Q: The target is a bacterial DUF5615 domain-containing protein, possibly a single domain of it: MLLDEDSQAKYLVNLLQAAGHDVVTVNLVGLMNRPDSVVLDYARQDQRVLLTRNCDDFHELHQTNPIHSGILAVYQNSDVAKNMSYQLIVKAIANLEAAEYKLNNQFVILNQWNY

The starting binder is this antibody Fv: VH: DVQLQESGPSLVKPSQTLSLTCSVTGDSISDGAWSWIRKFPGNRLEYMGYVFGKGSAAYNPSLKSRISITRDTSKNQYYLDLNSVTTEDTATYYCANFDLDYWGQGTLVTVSA VL: DIVLTQSPATLSVTPGNSVSLSCRASQSIGKVLHWYQQKSHESPRLLIKYASTLESGIPSRFRGRGRGTRFRLSINSVETEDFGMYFCQQPLQSPSTFGGGTKLEIK

Structure prediction before any mutation:
């Protein structure tokens, strides 16, 4: 799993690792401040699911070239109370895995898996 | 409280473009995603597509060649354009937020010669 | 596309009786199914998210259940205000789809 610049909070990384995920961040691989296309290409090459809060830009990249290992997008509500906590992000990913949802070539709005 | 309101013509001739506006109050459309849905005579609902606050849109493949959803954040409005309409596009059109927990009142658009 | 099949198409009930509405998905969608009510001349109203979670302000006589491909909406002791159309919806896979609806009408 690759976490983009907006998703790489240390606490979230720790929660994902504790849940058994192999986590890499944009900061760890030296891609800070690089274009989103470069970040997605890295995820493609390394066969990683990309977690992002930058829904617009990665949605556009997905529509241009849908071949990748999966994009999990967390969208932001103006009502902060509706936003996903780090624990809810981990829970939504677990729900995806329990449902055996195939992530290859998919742009998934992770908020829809928060049950 | 978020409120959405549709506006636009109620009658459109075949082959023309159906253009609707959704005016949003109580929230900024710069955040989140914003939807268009329509209900045909006979009570069938169709999800048409959505636009993110920064402008990226996704469309129902059945409409992809004819539909455009755009927004103007300075007016806090987003728009539906449906090209080359036929009588089969006669429906009540709703704007709604992405989560579909806030809906406009709906506007009936009739496509007739 | 994920097809949602609702049954019955029309359900006639005397107020005070209980009813159950069905929604079937063409493939597994986990619990990602929402229920809406639409009364005449009104916009759709979200009743239930994620198969079973009641929205704020929805009467407790409404109950949802199901997972995978089979879902049900139950209304205990139907009231006159409950008559109208009921739709299920999956927002999980693009394009989002709705069921064909069940009309709940007075017997």
């Amino acid at each position: 799993m690759l976490l983009d610049e907006d998703s790489q909070a240390k606490y979230l990384v720790n929660l994902l690792q504790a849940a058994g995920h192999d986590v890499v961040t944009v900061n760890l691989v030296g891609l800070m401040n690089r274009p989103d296309s470069v970040v997605l290409d890295y995820a493609r090459q390394d066969q990683r699911v990309l977690l992002t809060r930058n829904c617009d830009d990665f949605h556009e990249l997905h529509q241009t070239n849908p071949i990748h290992s999966g994009i999990l997008a967390v969208y932001q509500n103006s009502d902060v109370a509706k936003n996903m906590s780090y624990q809810l992000i981990v829970k939504a990913i677990a729900n995806l895995e329990a449902a055996e949802y195939k992530l290859n070539n998919q742009f998934v709005i992770l908020n829809q898996w928060n049950y | 409280d978020v409120q959405l309101q549709e506006s636009g013509p109620s009658l459109v001739k075949p082959s023309q473009t159906l253009s609707l506006t959704c005016s949003v109050t109580g929230d900024s459309i710069s955040d989140g995603a914003w939807s268009w849905i329509r209900k045909f005579p006979g009570n069938r609902l169709e999800y048409m597509g959505y636009v993110f606050g920064k402008g990226s849109a996704a469309y129902n493949p059945s409409l992809k060649s004819r539909i455009s959803i755009t927004r103007d954040t300075s007016k806090n409005q987003y728009y539906l354009d449906l090209n080359s309409v036929t009588t089969e596009d006669t429906a009540t059109y709703y704007c709604a937020n992405f989560d579909l927990d806030y809906w406009g009142q709906g506007t009936l658009v009739t496509v007739s010669a | 596309d994920i097809v949602l099949t609702q049954s019955p198409a029309t359900l006639s009930v005397t107020p005070g009786n209980s009813v159950s509405l069905s929604c079937r998905a063409s493939q597994s969608i986990g619990k990602v199914l929402h229920w809406y009510q639409q009364k005449s001349h009104e916009s759709p109203r979200l009743l239930i998210k994620y198969a079973s979670t009641l929205e704020s302000g929805i009467p407790s006589r409404f109950r949802g259940r199901g997972r995978g491909t089979r879902f049900r909406l139950s209304i205990n002791s139907v009231e006159t205000e409950d008559f109208g159309m009921y739709f299920c919806q999956q927002p999980l896979q693009s394009p989002s789809t709705f069921g064909g609806g069940t009309k709940l009408e007075i017997k």

Where does it sit?

A: Numbering each chain sequentially, the heavy chain meets the target's helix around Asp56 and His59, its loop from Tyr75 to Ser78, and Ile109. The light chain lies against target Tyr101, Gln112, Trp113 and Tyr115. All structures and effects here are predicted and may not reflect real binding.

Q: What is the predicted binding consequence of heavy-chain aspartate 99 to asparagine?

A: Decline. Asp99, in CDR-H3, hydrogen-bonds to target Tyr75. Asparagine keeps the size but drops the charge, which may weaken that bond, though there is no reliable pose to check. The starting design remains the current lead.

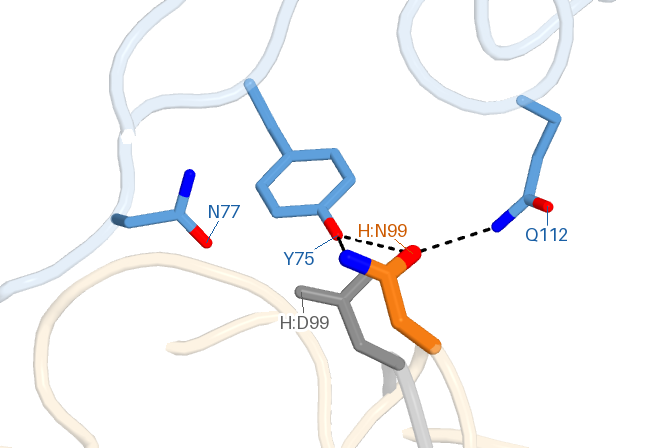
Heavy-chain aspartate 99 to asparagine, with the old side chain gray, the new one orange, and target Tyr75, Asn77 and Gln112 blue. Only one of the repeated predictions is pictured each time, with dashes for its possible hydrogen bonds; the discussion ignores those that don't recur across predictions.

Q: Does heavy-chain phenylalanine 98 to asparagine strengthen the hold on the target?

A: No, predicted binding weakens, and the substitution is dropped. This CDR-H3 ring rests against target Tyr75, Ile109 and Gln112. A small polar amide probably cannot fill that space, but the new pose is too uncertain to say.

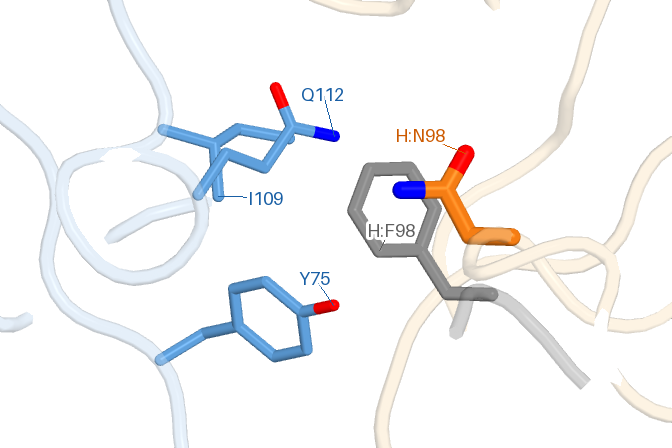
Heavy-chain phenylalanine 98 to asparagine, near target Tyr75, Ile109 and Gln112.

Q: What happens with heavy-chain phenylalanine 52 to valine and alanine 57 to threonine, plus light-chain valine 32 to aspartate?

A: Predicted binding deteriorates, so none is kept. In CDR-H2, Phe52 covers target Cys55, Asp56 and His59, and Ala57's backbone bonds to target Gln63. Val32, in CDR-L1, touches target Trp113 and Tyr115. Losing a ring or putting charge against aromatics could each hurt, but no dependable pose emerges and the blame cannot be divided.

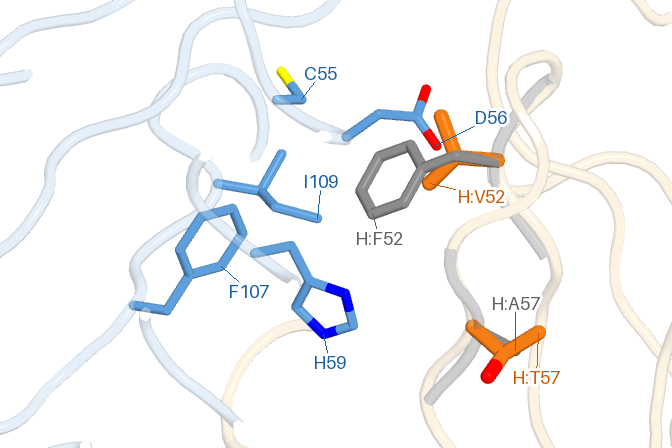
Heavy-chain phenylalanine 52 to valine and alanine 57 to threonine, laid onto the earlier pose near target Cys55, Asp56, His59, Phe107 and Ile109.

Q: Is light-chain leucine 92 to serine a stronger or weaker binder than the current lead?

A: Much stronger, by prediction, and it becomes the current lead. Leu92, in CDR-L3, leans on target Tyr101 and Trp113. Serine still touches Trp113, and its backbone now hydrogen-bonds to Tyr101. Heavy-chain Asp27, Asp31 and Trp34 also gain packing around target Gln76 and Ser78, so a small polar residue may let both chains seat better.

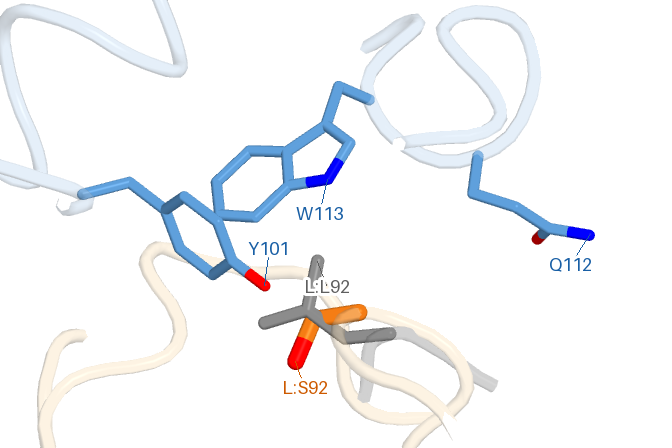
Light-chain leucine 92 to serine, near target Tyr101, Gln112 and Trp113.

Q: What is the expected effect on binding of light-chain glutamine 93 to histidine?

A: None. This CDR-L3 glutamine only grazes target Tyr101 and Gln106. Histidine's ring settles against Tyr101, but heavy-chain contacts with target Gln76 and Ser78 are lost, perhaps cancelling the gain. Gln93 stays.

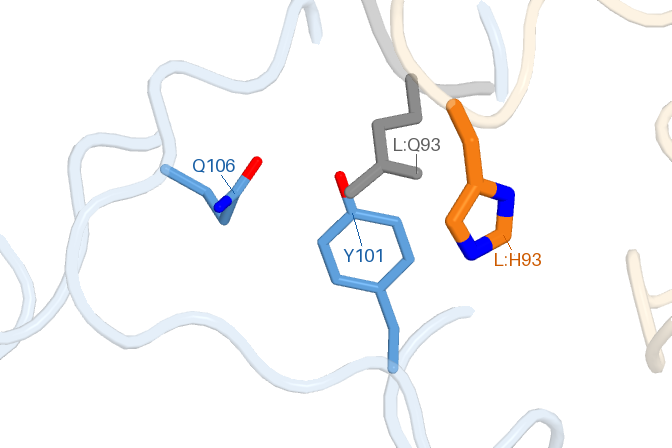
Light-chain glutamine 93 to histidine, near target Tyr101 and Gln106.

Q: Does heavy-chain phenylalanine 52 to histidine tighten the grip?

A: No, predicted binding gets far weaker, so Phe52 stays. It spans target Cys55, Asp56, His59 and Ile109, whereas histidine reaches only Asp56. Heavy-chain contacts with target Gln76 and Ser78 also go. This partly hydrophobic patch seems to need a larger, less polar ring.

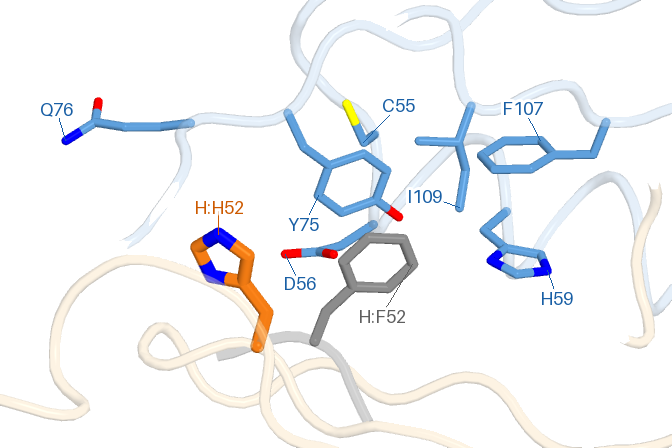
Heavy-chain phenylalanine 52 to histidine, with target residues including Cys55, Asp56, His59 and Ile109.

Q: What happens to binding with light-chain lysine 31 to glycine?

A: It probably stays level, and the current lead stands. This CDR-L1 lysine lies against target Tyr115 and bonds to it through the backbone. Glycine keeps that bond, suggesting the side chain adds little here. The heavy chain trades contacts, gaining a salt bridge from Lys54 to target Asp57 while loosening around target Gln76.

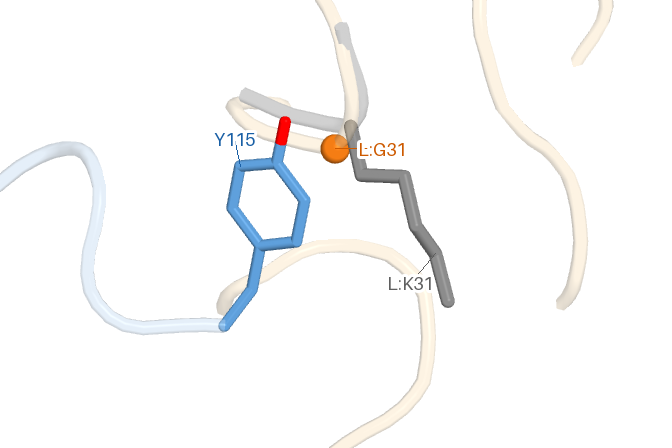
Light-chain lysine 31 to glycine, beside target Tyr115.

Q: Is heavy-chain alanine 57 to asparagine stronger or weaker?

A: Neither; it is predicted to be about on par and is not kept. Both residues bond to target Gln63 through the backbone, so the amide brings nothing evident. Heavy-chain Ser56 and light-chain Ser92 lose hydrogen bonds to the target, at no apparent cost.

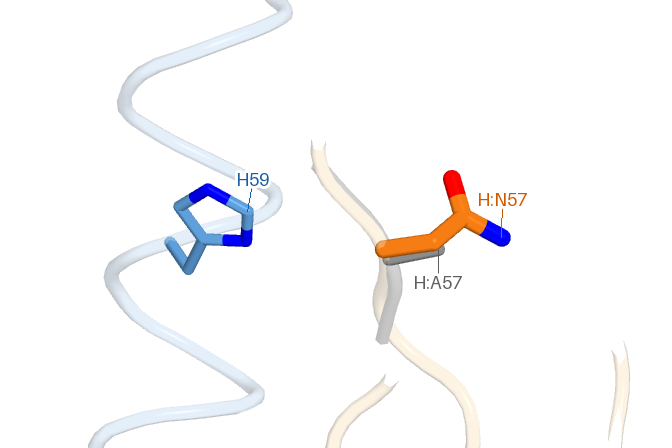
Heavy-chain alanine 57 to asparagine, near target His59.

Q: What verdict describes the predicted binding effect of heavy-chain glycine 53 to serine?

A: Improvement. Gly53, in CDR-H2, has no steady contact, and serine merely brushes target Asp56. Neighbouring Phe52, however, now reaches target Phe107, although light-chain Ser92 loses its bond to target Tyr101. Serine, being less flexible, may steady the loop. This design becomes the current lead.

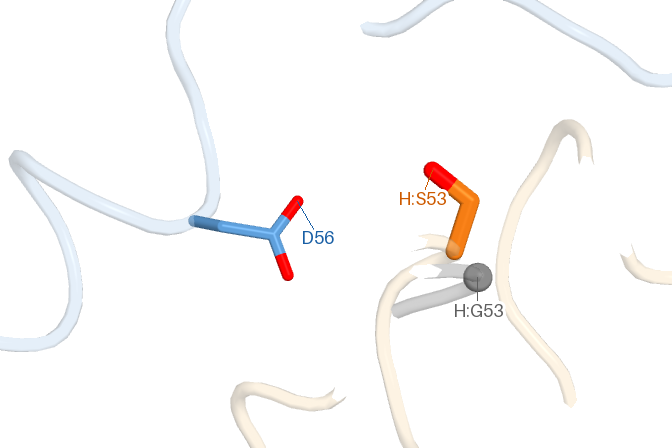
Heavy-chain glycine 53 to serine, beside target Asp56.

Q: On this lead, does heavy-chain aspartate 99 to asparagine strengthen the hold?

A: No, predicted binding weakens, and the lead is unchanged. Asp99 now hydrogen-bonds to target Tyr75 and Asn77 and forms a salt bridge with target Lys82. Neutral asparagine only skims target Tyr75 and Gln112, and heavy-chain Asp101 loses its own bridge to Lys82. This pose appears to depend on the charge.

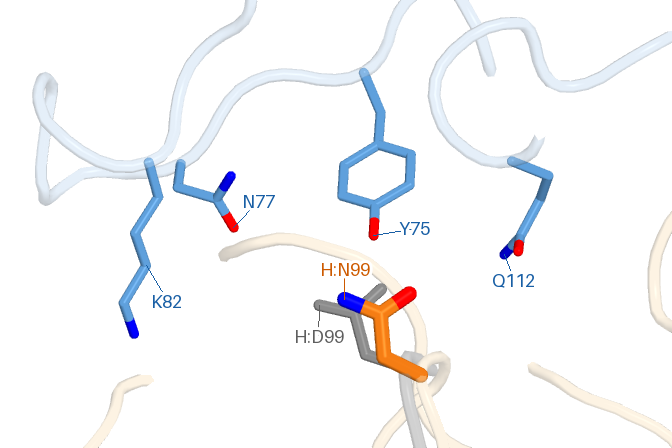
Heavy-chain aspartate 99 to asparagine, near target Tyr75, Asn77, Lys82 and Gln112.

Q: What happens with heavy-chain phenylalanine 98 to asparagine and aspartate 99 to asparagine, together with light-chain tyrosine 50 to valine?

A: Predicted binding improves, and all three enter the current lead. The pose shifts. In CDR-L2, Tyr50 had bonded to the backbone of target Asn111 and touched Gln112, Asn114 and Tyr115; compact, hydrophobic valine instead nestles against target Ala99 and Trp113. Asn98 gives up the ring's packing and just brushes target Ile109 and Gln112. Asn99 exchanges the aspartate's polar bonds for contact with Gln112, while heavy-chain Asp31 gains hydrogen bonds to target Ser78.

Q: Can any one of them take the credit?

A: No. Each asparagine fared worse alone on earlier leads, and valine never appears alone. The combination seems to suit a different seating, where the old CDR-H3 contacts matter less.

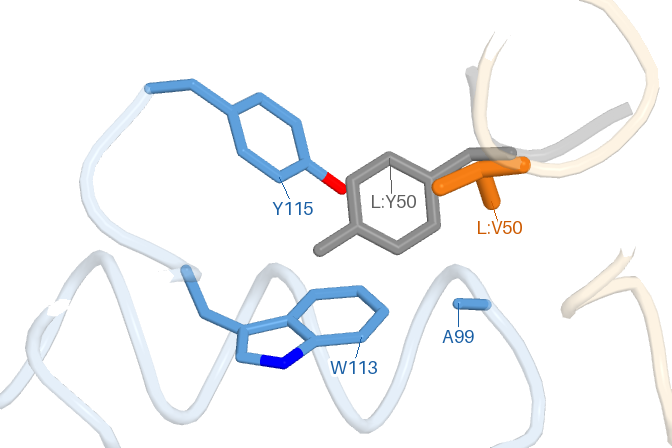
Light-chain tyrosine 50 to valine, with the old binder laid onto the new pose near target Ala99, Trp113 and Tyr115.

Q: Is heavy-chain asparagine 99 to arginine stronger or weaker than the current lead?

A: Neither, the prediction is about even, so Asn99 stays. Arginine preserves the contact with target Gln112 and adds a hydrogen bond to the backbone of target Asn111. Immobilizing such a flexible side chain may cost what the bond gains.

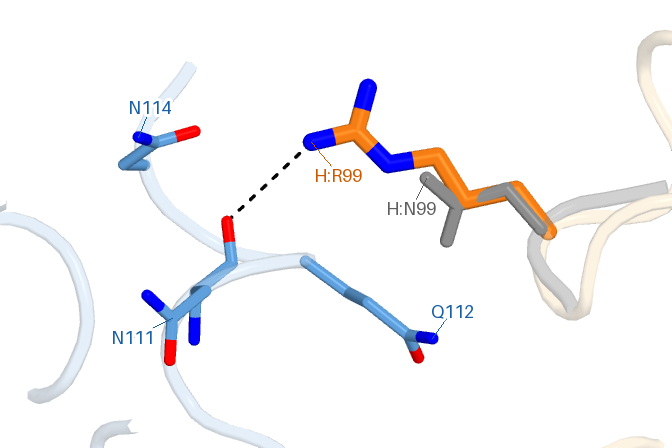
Heavy-chain asparagine 99 to arginine, near target Asn111, Gln112 and Asn114.

Q: What does heavy-chain asparagine 99 to serine do to predicted binding?

A: Decline. Serine has no lasting target contact, and light-chain Lys31 stops packing against target Glu100. Since asparagine and arginine both reach target Gln112, serine is probably too short. It is not kept.

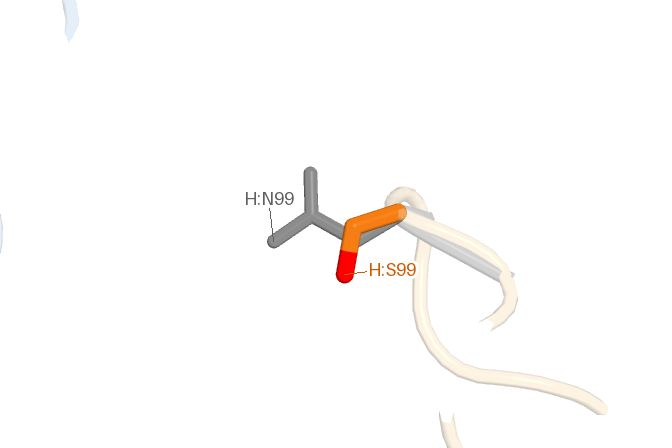
Heavy-chain asparagine 99 to serine, with the old binder laid onto the new pose.

Q: Does light-chain serine 92 to alanine strengthen binding?

A: No, predicted binding gets far weaker, and Ser92 stays. In the current lead it touches target Tyr101 and again bonds to it through the backbone. Alanine rests on target Trp113 instead, and the pose moves, breaking the contacts of light-chain Lys31 with target Ala99 and heavy-chain Asn99 with target Gln112. Smallness alone seems insufficient; the hydroxyl may help position the loop, though the contacts do not show how.

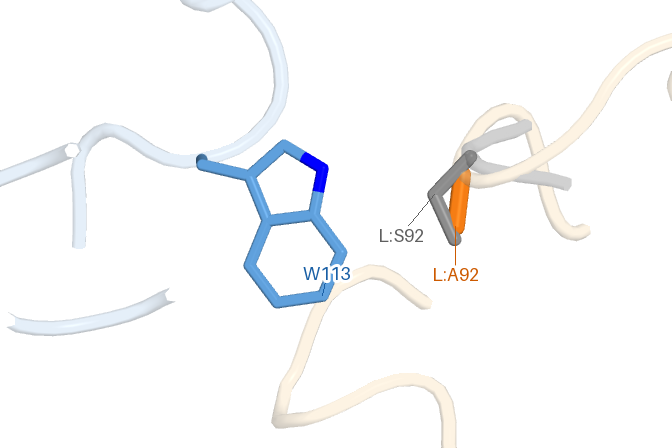
Light-chain serine 92 to alanine, with the old binder laid onto the new pose near target Trp113.

Q: What happens with heavy-chain aspartate 31 to asparagine, serine 53 to glycine and asparagine 99 to glycine?

A: Predicted binding deteriorates sharply, and none is kept. Asp31, in CDR-H1, touches target Asn77 and hydrogen-bonds to Ser78, while asparagine only grazes target Tyr75 and Ser78. Gly53 lacks the hydrogen bond serine now makes to target Asp56, and Gly99 leaves target Gln112. The pose shifts, and Phe52 comes away from target Phe107 and Ile109. The substitutions' individual shares cannot be separated.

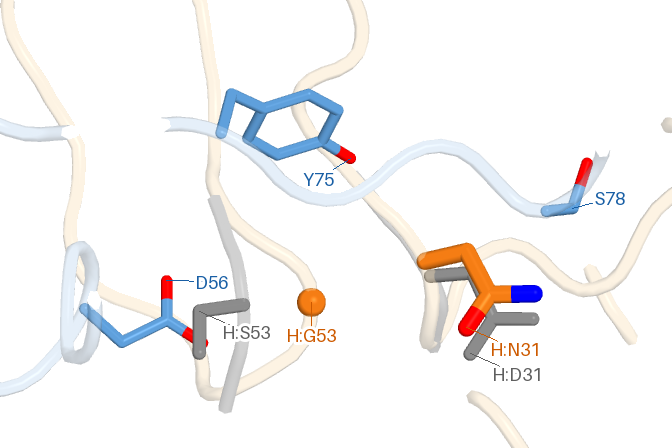
Heavy-chain aspartate 31 to asparagine and serine 53 to glycine, with the old binder laid onto the new pose near target Asp56, Tyr75 and Ser78.

Q: Which design is best overall?

A: The one carrying heavy-chain Ser53, Asn98 and Asn99 with light-chain Val50 and Ser92. It has a confidently modelled interface and is predicted to bind far better than the start: VH: DVQLQESGPSLVKPSQTLSLTCSVTGDSISDGAWSWIRKFPGNRLEYMGYVFSKGSAAYNPSLKSRISITRDTSKNQYYLDLNSVTTEDTATYYCANNNLDYWGQGTLVTVSA VL: DIVLTQSPATLSVTPGNSVSLSCRASQSIGKVLHWYQQKSHESPRLLIKVASTLESGIPSRFRGRGRGTRFRLSINSVETEDFGMYFCQQPSQSPSTFGGGTKLEIK

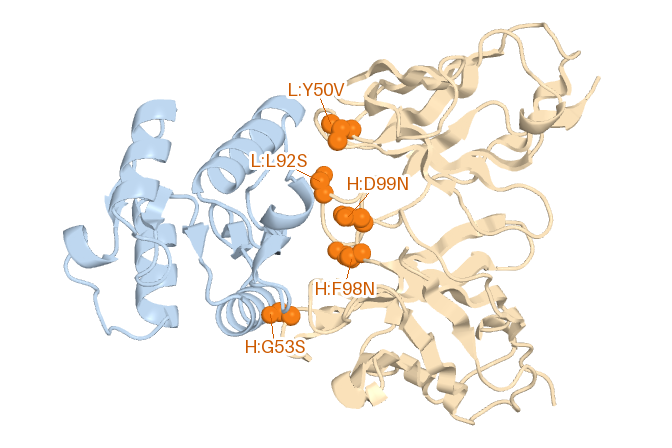
The final complex, with the target pale blue, the binder pale orange, and side chains that differ from the start as orange spheres.

Q: What does this target want from a binder?

A: The predictions favor a large hydrophobic ring at heavy-chain 52, covering target Cys55, His59, Tyr75, Phe107 and Ile109. Beside it, small polar Ser53 and Ser56 and the loop backbone hydrogen-bond to target Asp56. Heavy-chain Asp31 holds target Ser78, and position 99 seems to need enough length to reach target Gln112.

On the light chain, they favor serine at 92 beside target Tyr101. Compact hydrophobic Val32 and Val50 lie against target Ala99 and Trp113, though neither is tested alone. Charges pair up too, light-chain Arg67 with target Glu100 and heavy-chain Asp27 with target Lys82.

They disfavor histidine at heavy-chain 52, serine at heavy-chain 99, and leucine or alanine at light-chain 92. Asparagine at heavy-chain 98 or 99 is best avoided alone, since these are favored only together and alongside light-chain Val50.